Interviewer: The target is a phage tail assembly protein, with this sequence: MPLKPLLLNKKTFTFRDGQSVELHEPTLFQLQKANKAGDDVAQIKSLLFDCTMGELDERFLNGLPLEEFERLAKLVSEFRGIDSKNLDRV

The starting binder is a nanobody: QVQLQESGGGLVQAGGSLRLSCAASGNLSLFGAIGWYRQAPGKERELVASIIGFDDTDYADSVKGRFTISRDNAKNTVYLQMNSLKPEDTAVYYCAAASFASQFLPVLRESDYKYWGQGTQVTVSS

The predicted pose of the binder on its target:
């Protein structure tokens, strides 16, 4: 029997106007694709498109306030998982 | 176009302290990693401290317990607090940054840091 695809972890993001979208953790393929996409903004857009199954497309993302785009980028970063705090950090 | 600018270097006696600053022209929160490298005369450049993602810090063994990397996103600046300085810490210190997706690499190498400052000299006299 072939292995079934794993369920991806997900997080909900809520925009300032109350709209919401579900983000799934990036797959290895999605990360490799983003790494080739160009600069930081292009990489974040690539991940946001893939991690929302296309719901956050380029037209929508290009219209976002910078602060909302940064909040989305931070949420994607949180899927990294490992959080090695130094001893004196809280 | 991302630009990084170090400041805070200088001459200090052994046992002293310095704080280096790295101001970024781009949005610091969009980098996948940012860190400090140093290069002493006649030696290869080496990683001193890094922040991967937003708060995952790492240090070279030679500086653990003495140096602290920190970030102030409101000022778009990264700091390296250097305490208990030794003559062996004498080097040019460089701020460097890697792209957003680089934070997901299993290992970051020097070549993954695409943006570099011009360096600031730290000299620790005995």
């Amino acid at each position: 029997m072939p292995l079934k695809p794993l369920l991806l972890n997900k997080k909900t993001f809520t925009f300032r106007d109350g709209q919401s979208v579900e983000l799934h953790e990036p797959t290895l393929f999605q990360l490799q694709k983003a790494n080739k996409a160009g600069d930081d903004v292009a990489q974040i857009k690539s991940l946001l498109f893939d991690c929302t199954m296309g719901e956050l497309d380029e037209r929508f993302l290009n219209g976002l306030p910078l602060e909302e785009f940064e909040r989305l980028a931070k949420l994607v970063s949180e899927f990294r998982g490992i959080d090695s705090k130094n001893l004196d950090r809280v | 176009q991302v630009q990084l600018q170090e400041s805070g270097g200088g001459l200090v006696q052994a046992g002293g302290s310095l704080r280096l600053s790295c101001a970024a022209s781009g949005n610091l929160s969009l980098f996948g990693a940012i860190g400090w490298y140093r290069q002493a005369p006649g030696k290869e450049r080496e990683l001193v401290a890094s922040i991967i993602g937003f708060d995952d810090t790492d240090y070279a063994d030679s500086v653990k317990g003495r140096f602290t990397i920190s970030r102030d996103n409101a000022k778009n600046t990264v700091y390296l607090q250097m305490n208990s300085l030794k003559p062996e810490d004498t080097a040019v210190y460089y701020c460097a940054a890697a792209s957003f997706a680089s934070q997901f690499l299993p290992v970051l190498r020097e070549s993954d840091y695409k943006y570099w400052g011009q360096g600031t000299q730290v000299t620790v006299s005995s």

How does it sit?

Designer: All structures and binding outcomes here are computed predictions, with nothing measured in an assay. Numbering runs sequentially along each chain, not by an antibody scheme.

The binder's CDR3 loop lies against the target's helices. Its Phe100 rests on target Ile44, Leu47, Ala73 and Val76, and its Phe104 on target Leu31, Val76 and Arg80. From CDR1, Leu30 meets target Ile44 and Phe69. Polar links surround this hydrophobic center, including a salt bridge from Asp56 in CDR2 to target Arg80.

Interviewer: What happens with binder Ser29 to Tyr and Ser99 to Asp?

Designer: Predicted binding is reduced. Tyr29 in CDR1 leans on target Glu70, which serine only grazes, while Asp99 in CDR3 touches target Gln43 without serine's hydrogen bond. Binder Phe100 also loses its backbone bond to target Asp40, and new bonds to target Ser84 and Asn86 apparently fail to compensate. Either swap could be responsible.

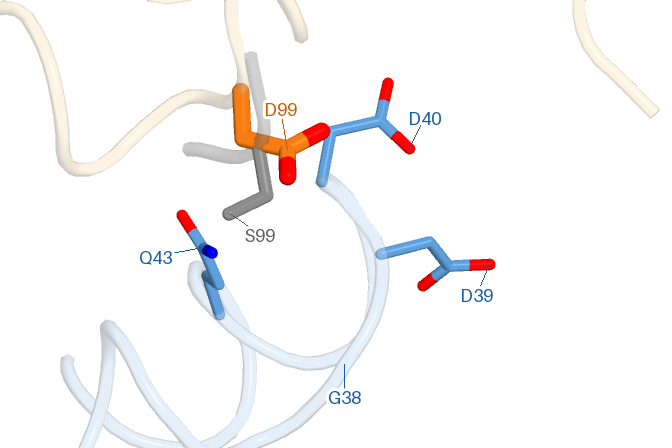
Ser99 to Asp near target Asp39, Asp40 and Gln43, with the old side chain gray, the new one orange and target residues blue. The close-ups each come from a single predicted structure, whose polar contacts are dashed; the discussion ignores those that don't recur across predictions.

Interviewer: And Ile52 to Val, in CDR2?

Designer: The swap is predicted to be neutral. Both branched side chains lie against target Arg80, so isoleucine's extra carbon seems dispensable.

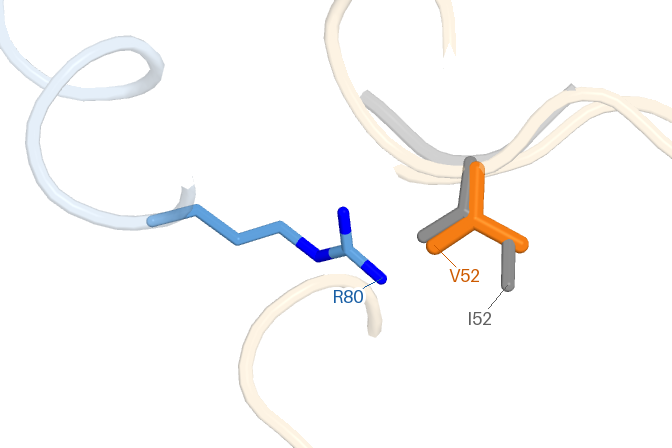
Ile52 to Val beside target Arg80.

Interviewer: What about Asp55 to Ser, in the same loop?

Designer: Predicted binding is unchanged, although the pose shifts. Neither residue holds a steady contact with the target, which may be why removing the charge matters little.

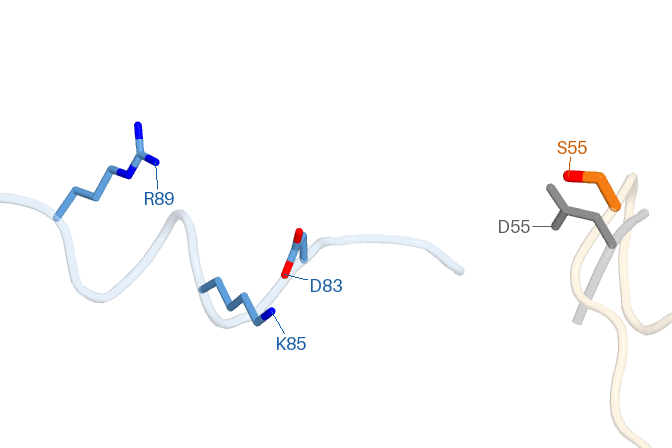
Asp55 to Ser with target Asp83, Lys85 and Arg89.

Interviewer: How does binder Tyr59 to Asp fare?

Designer: It performs about the same in silico. This CDR2 tyrosine has no lasting target partner, and aspartate only brushes target Arg89, suggesting a peripheral position.

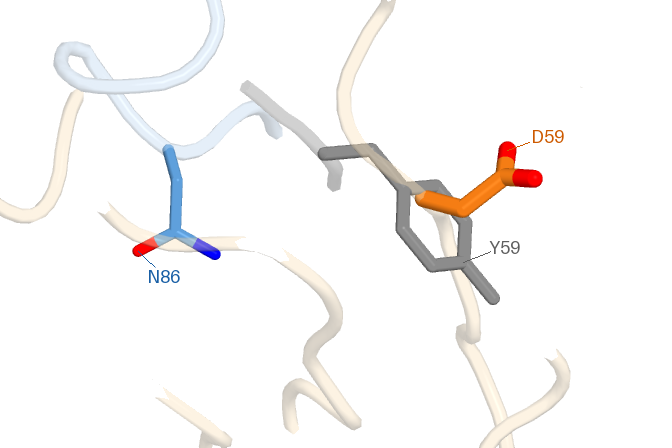
Tyr59 to Asp with target Asn86.

Interviewer: And Phe54 to Gln, also in CDR2?

Designer: The variant is about as likely to bind, by the model. Phenylalanine lies along target Lys74, and glutamine keeps that contact while reaching target Ser77. An aromatic ring appears optional here.

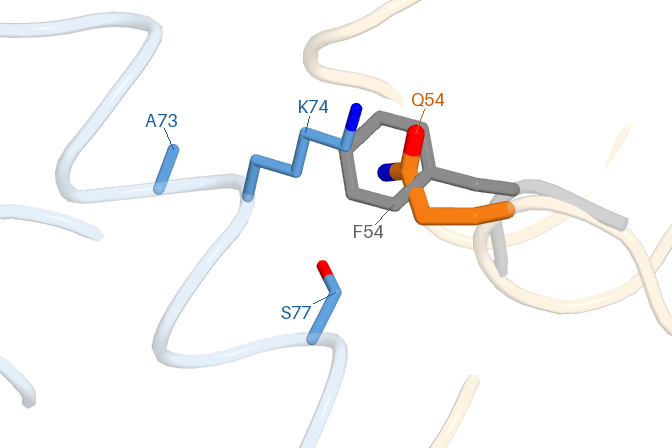
Phe54 to Gln beside target Ala73, Lys74 and Ser77.

Interviewer: What do binder Asp55 to His and Ser99 to Tyr do together?

Designer: They are predicted to be strongly deleterious. The model cannot place the variant reliably, so its contacts are unknown. Since Asp55 has no steady partner and Ser99 hydrogen-bonds to target Gln43, crowding by tyrosine is plausible, but the pair doesn't separate the effects.

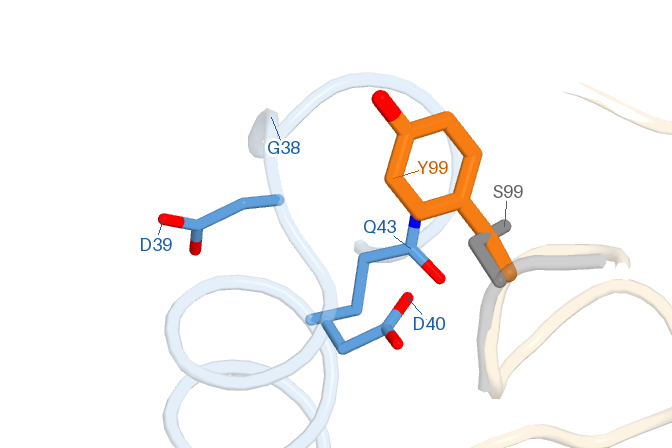
Ser99 to Tyr near target Asp39, Asp40 and Gln43.

Interviewer: What about binder Asp56 to His with Phe100 to Lys?

Designer: That variant underperforms by a wide margin in silico, with no dependable pose. It removes both the acid that pairs with target Arg80 and the ring on the target's hydrophobic patch. Burying a charged lysine is generally costly, though either loss could matter.

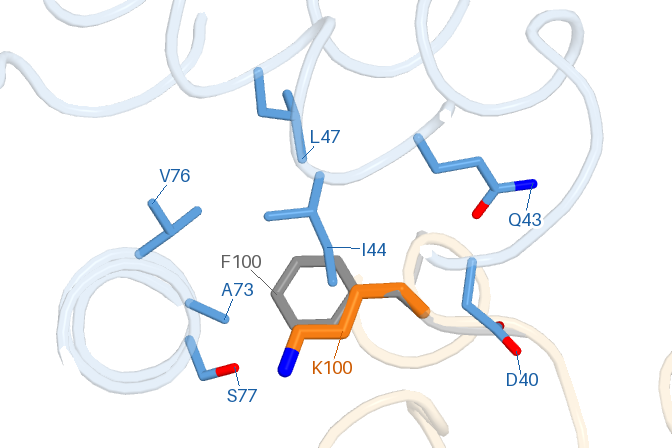
Phe100 to Lys, with the variant laid onto the earlier design's pose, among target Ile44, Leu47, Ala73 and Val76.

Interviewer: And Phe54 to Tyr with Asp56 to Glu, both in CDR2?

Designer: Predicted binding stays level. Tyrosine rests on target Lys74 as phenylalanine does. Glutamate keeps the salt bridge to target Arg80 but drops aspartate's hydrogen bond to the backbone of target Ser84, suggesting that bond is expendable.

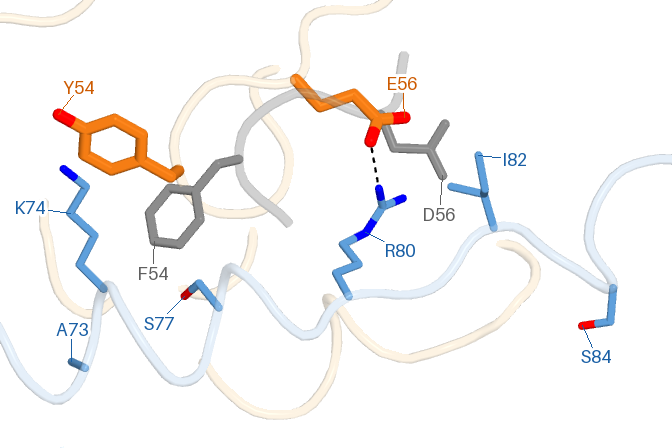
Asp56 to Glu and Phe54 to Tyr with target Lys74, Arg80 and Ser84.

Interviewer: How about binder Asp55 to Thr?

Designer: It is neutral in the prediction. Threonine, like aspartate and serine, finds no steady target contact, so small polar residues seem interchangeable here.

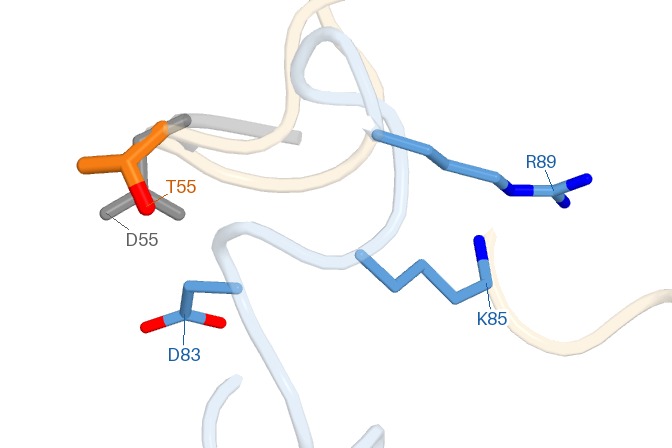
Asp55 to Thr with target Asp83, Lys85 and Arg89.

Interviewer: What comes of binder Asp56 to His with Phe100 to Met?

Designer: The variant is far less likely to bind, by the model, and its placement is uncertain. Methionine is hydrophobic but lacks the broad ring that covers target Ile44 and Val76. However, His56 accompanies both this swap and the lysine one, so losing the salt bridge to target Arg80 could contribute to both results.

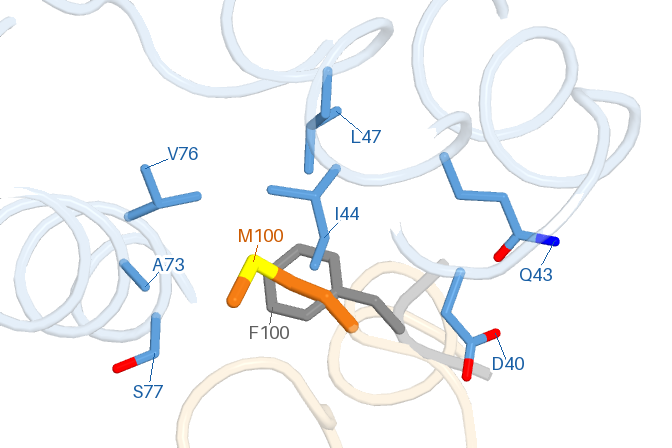
Phe100 to Met among target Ile44, Leu47, Ala73 and Val76.

Interviewer: And binder Asp56 to Ile with Phe104 to Trp?

Designer: This pair underperforms in silico. Isoleucine trades the links to target Arg80 and Ser84 for contact with target Ile82. Tryptophan keeps phenylalanine's partners and adds target Leu47 and Ser77, while the pose shifts and binder Ile52 leaves target Arg80. The added packing may not repay the lost polar links, or the larger ring may itself disturb the fit.

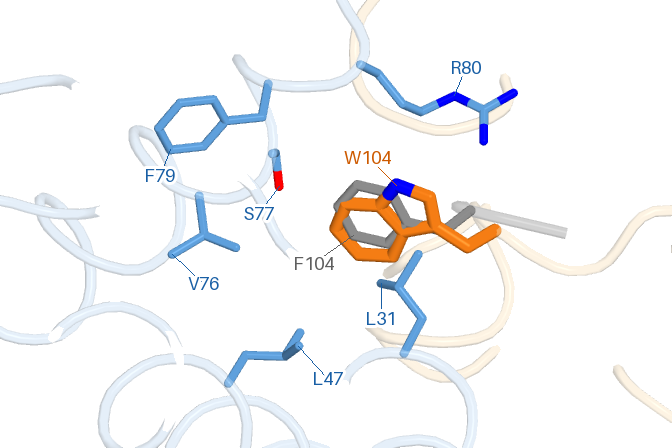
Phe104 to Trp among target Leu31, Leu47, Val76 and Arg80.

Interviewer: What does binder Ser99 to Lys do alone?

Designer: Predicted binding is sharply reduced, and no reliable pose emerges. A long, charged chain replaces the small hydrogen-bond partner of target Gln43. Limited room is a reasonable inference, and it also fits the aspartate and tyrosine variants. The starting design remains the running best.

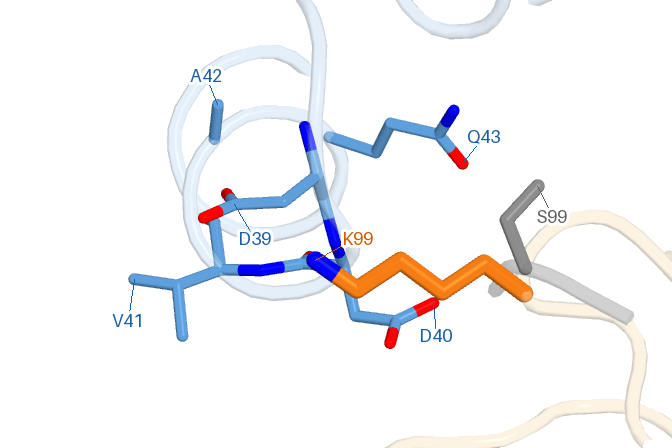
Ser99 to Lys, with the variant laid onto the earlier design's pose, near target Asp39, Asp40 and Gln43.

Interviewer: How about binder Phe54 to Tyr with Ala101 to Leu?

Designer: This variant outperforms the start in silico and becomes the running best, carrying both swaps forward. Tyr54 stays on target Lys74. Leu101 in CDR3 keeps alanine's contacts with target Ala34 and Asn35, and lies against target Gln43 in place of a backbone hydrogen bond.

Elsewhere, binder Ser99 and Phe100 lose their hydrogen bonds to the target. In exchange, target Asp40 gains a salt bridge from binder Lys114 and a hydrogen bond from binder Tyr115, and binder Phe104 reaches target Pro26. Leucine may fill space that alanine leaves open, but neither swap appears alone, so the credit belongs to the pair.

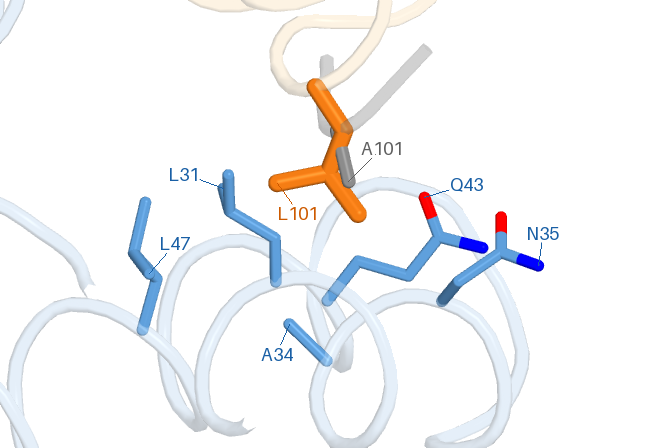
Ala101 to Leu beside target Ala34, Asn35 and Gln43.

Interviewer: From there, what about Gln103 to Pro, in CDR3?

Designer: It is predicted to be highly deleterious, leaving no trustworthy pose. Glutamine hydrogen-bonds to target Ser77 and, through its backbone, to target Arg80. Proline removes the polar side chain and constrains the backbone, which probably distorts the loop.

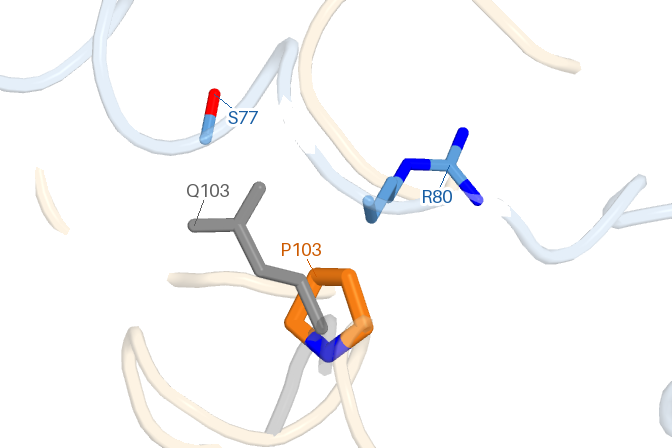
Gln103 to Pro beside target Ser77 and Arg80.

Interviewer: And Tyr113 to Asp, farther along CDR3?

Designer: The model makes binding much less likely. In the running best, tyrosine hydrogen-bonds to target Asn86. Aspartate has no steady partner, and the binder adopts a different pose. The ring may supply reach or support the loop's shape.

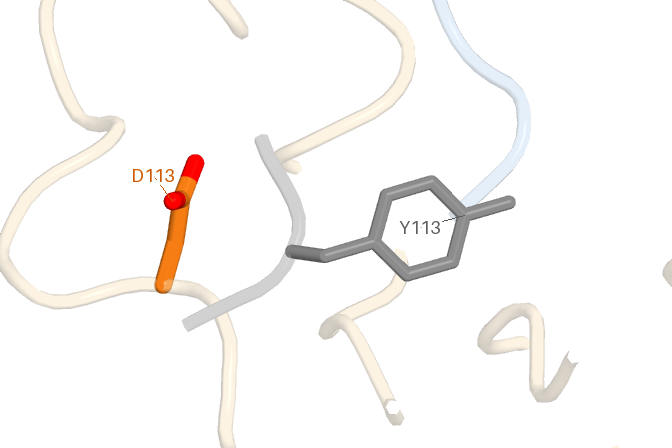
Tyr113 to Asp, with the old binder laid onto the new pose and no target residue close enough to draw.

Interviewer: What happens with binder Phe100 to Pro?

Designer: Predicted binding falls steeply. Proline touches target Asp40 and Ile44 but misses target Ala73 and Val76, and binder Asn27 loses its hold on target Glu70. New contacts, including a salt bridge from binder Asp55 to target Lys74, don't rescue it. Both lost hydrophobic coverage and a constrained backbone could be involved.

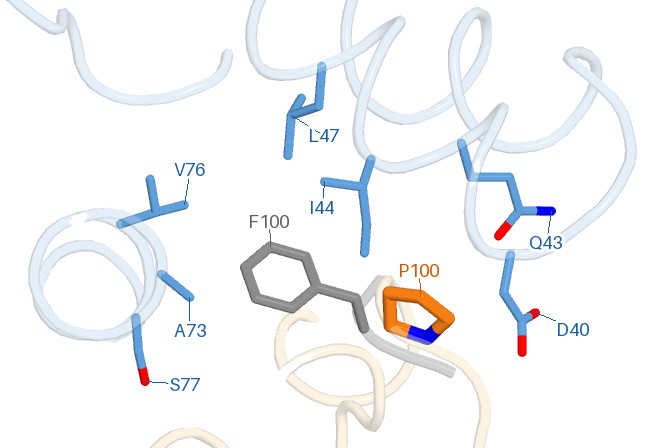
Phe100 to Pro among target Asp40, Ile44, Ala73 and Val76.

Interviewer: And Leu30 to Met, in CDR1?

Designer: Predicted binding is improved, and Met30 joins the running best. Methionine keeps leucine's contacts with target Ile44 and Phe69 and adds target Val41. Its longer, flexible chain seems to cover more of this nonpolar surface.

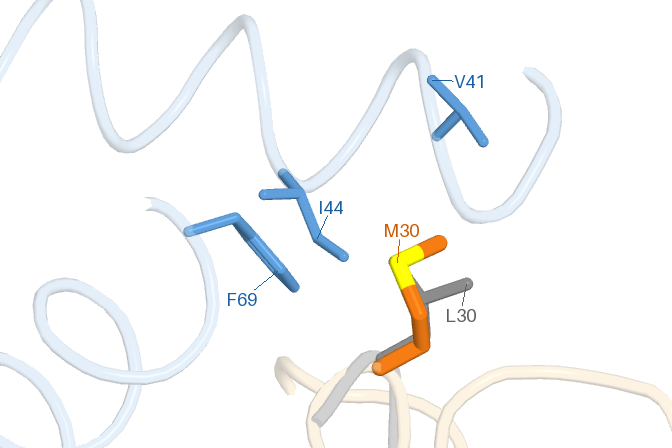
Leu30 to Met against target Val41, Ile44 and Phe69.

Interviewer: What about Asn27 to Val, in the same loop?

Designer: It ties with the running best in silico, so Asn27 stays. Asparagine touches target Leu66 and hydrogen-bonds to target Glu70, whereas valine keeps only the leucine contact. A better hydrophobic match may offset the missing bond.

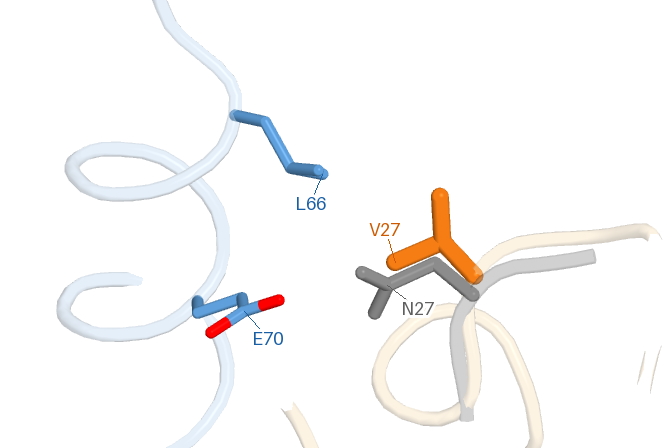
Asn27 to Val beside target Leu66 and Glu70.

Interviewer: How does Leu108 to Arg, in CDR3, fare?

Designer: The swap is predicted to be deleterious. Leucine rests on target Asn86, and its backbone pairs with that of target Lys85 and Leu87. Arginine loses those contacts and brings a positive charge near target Arg80. Repulsion may explain the shifted pose, in which binder Met30 also leaves target Val41.

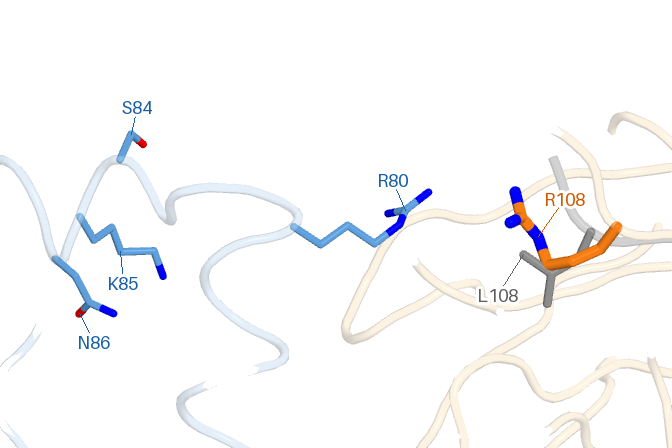
Leu108 to Arg near target Arg80, Lys85 and Asn86.

Interviewer: Which design is best overall?

Designer: The one combining Leu30 to Met, Phe54 to Tyr and Ala101 to Leu, which far outperforms the start in silico and has a confidently predicted interface.

Its sequence is: QVQLQESGGGLVQAGGSLRLSCAASGNLSMFGAIGWYRQAPGKERELVASIIGYDDTDYADSVKGRFTISRDNAKNTVYLQMNSLKPEDTAVYYCAAASFLSQFLPVLRESDYKYWGQGTQVTVSS

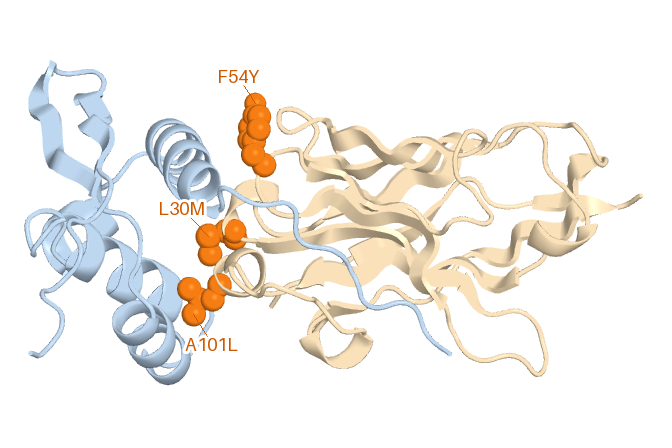
The whole final complex, with the target pale blue, the binder pale orange and side chains that differ from the start as orange spheres.

Interviewer: What does this target want from a binder?

Designer: The predictions favor hydrophobic coverage of its helices. That means binder Phe100 over target Ile44, Leu47, Ala73 and Val76, binder Phe104 by target Leu31, and a flexible Met30 extending to target Val41. Binder Leu101 against target Ala34 and Gln43 is favored in company with Tyr54.

Around that center, the favored design has an acid at binder position 56 facing target Arg80, binder Gln103 bonding to target Ser77, and binder Lys114 and Tyr115 engaging target Asp40. The target's loop from Lys85 to Leu87 is held in part by binder Tyr113 and the backbone of binder Leu108.

Binder positions 27, 52, 54, 55 and 59 each tolerate some change. The predictions argue against enlarging binder Ser99, putting proline at 100 or 103, replacing Tyr113 with aspartate, or placing arginine at 108 near target Arg80. They also disfavor every variant lacking the acid at binder position 56, though each of those alters a central phenylalanine too.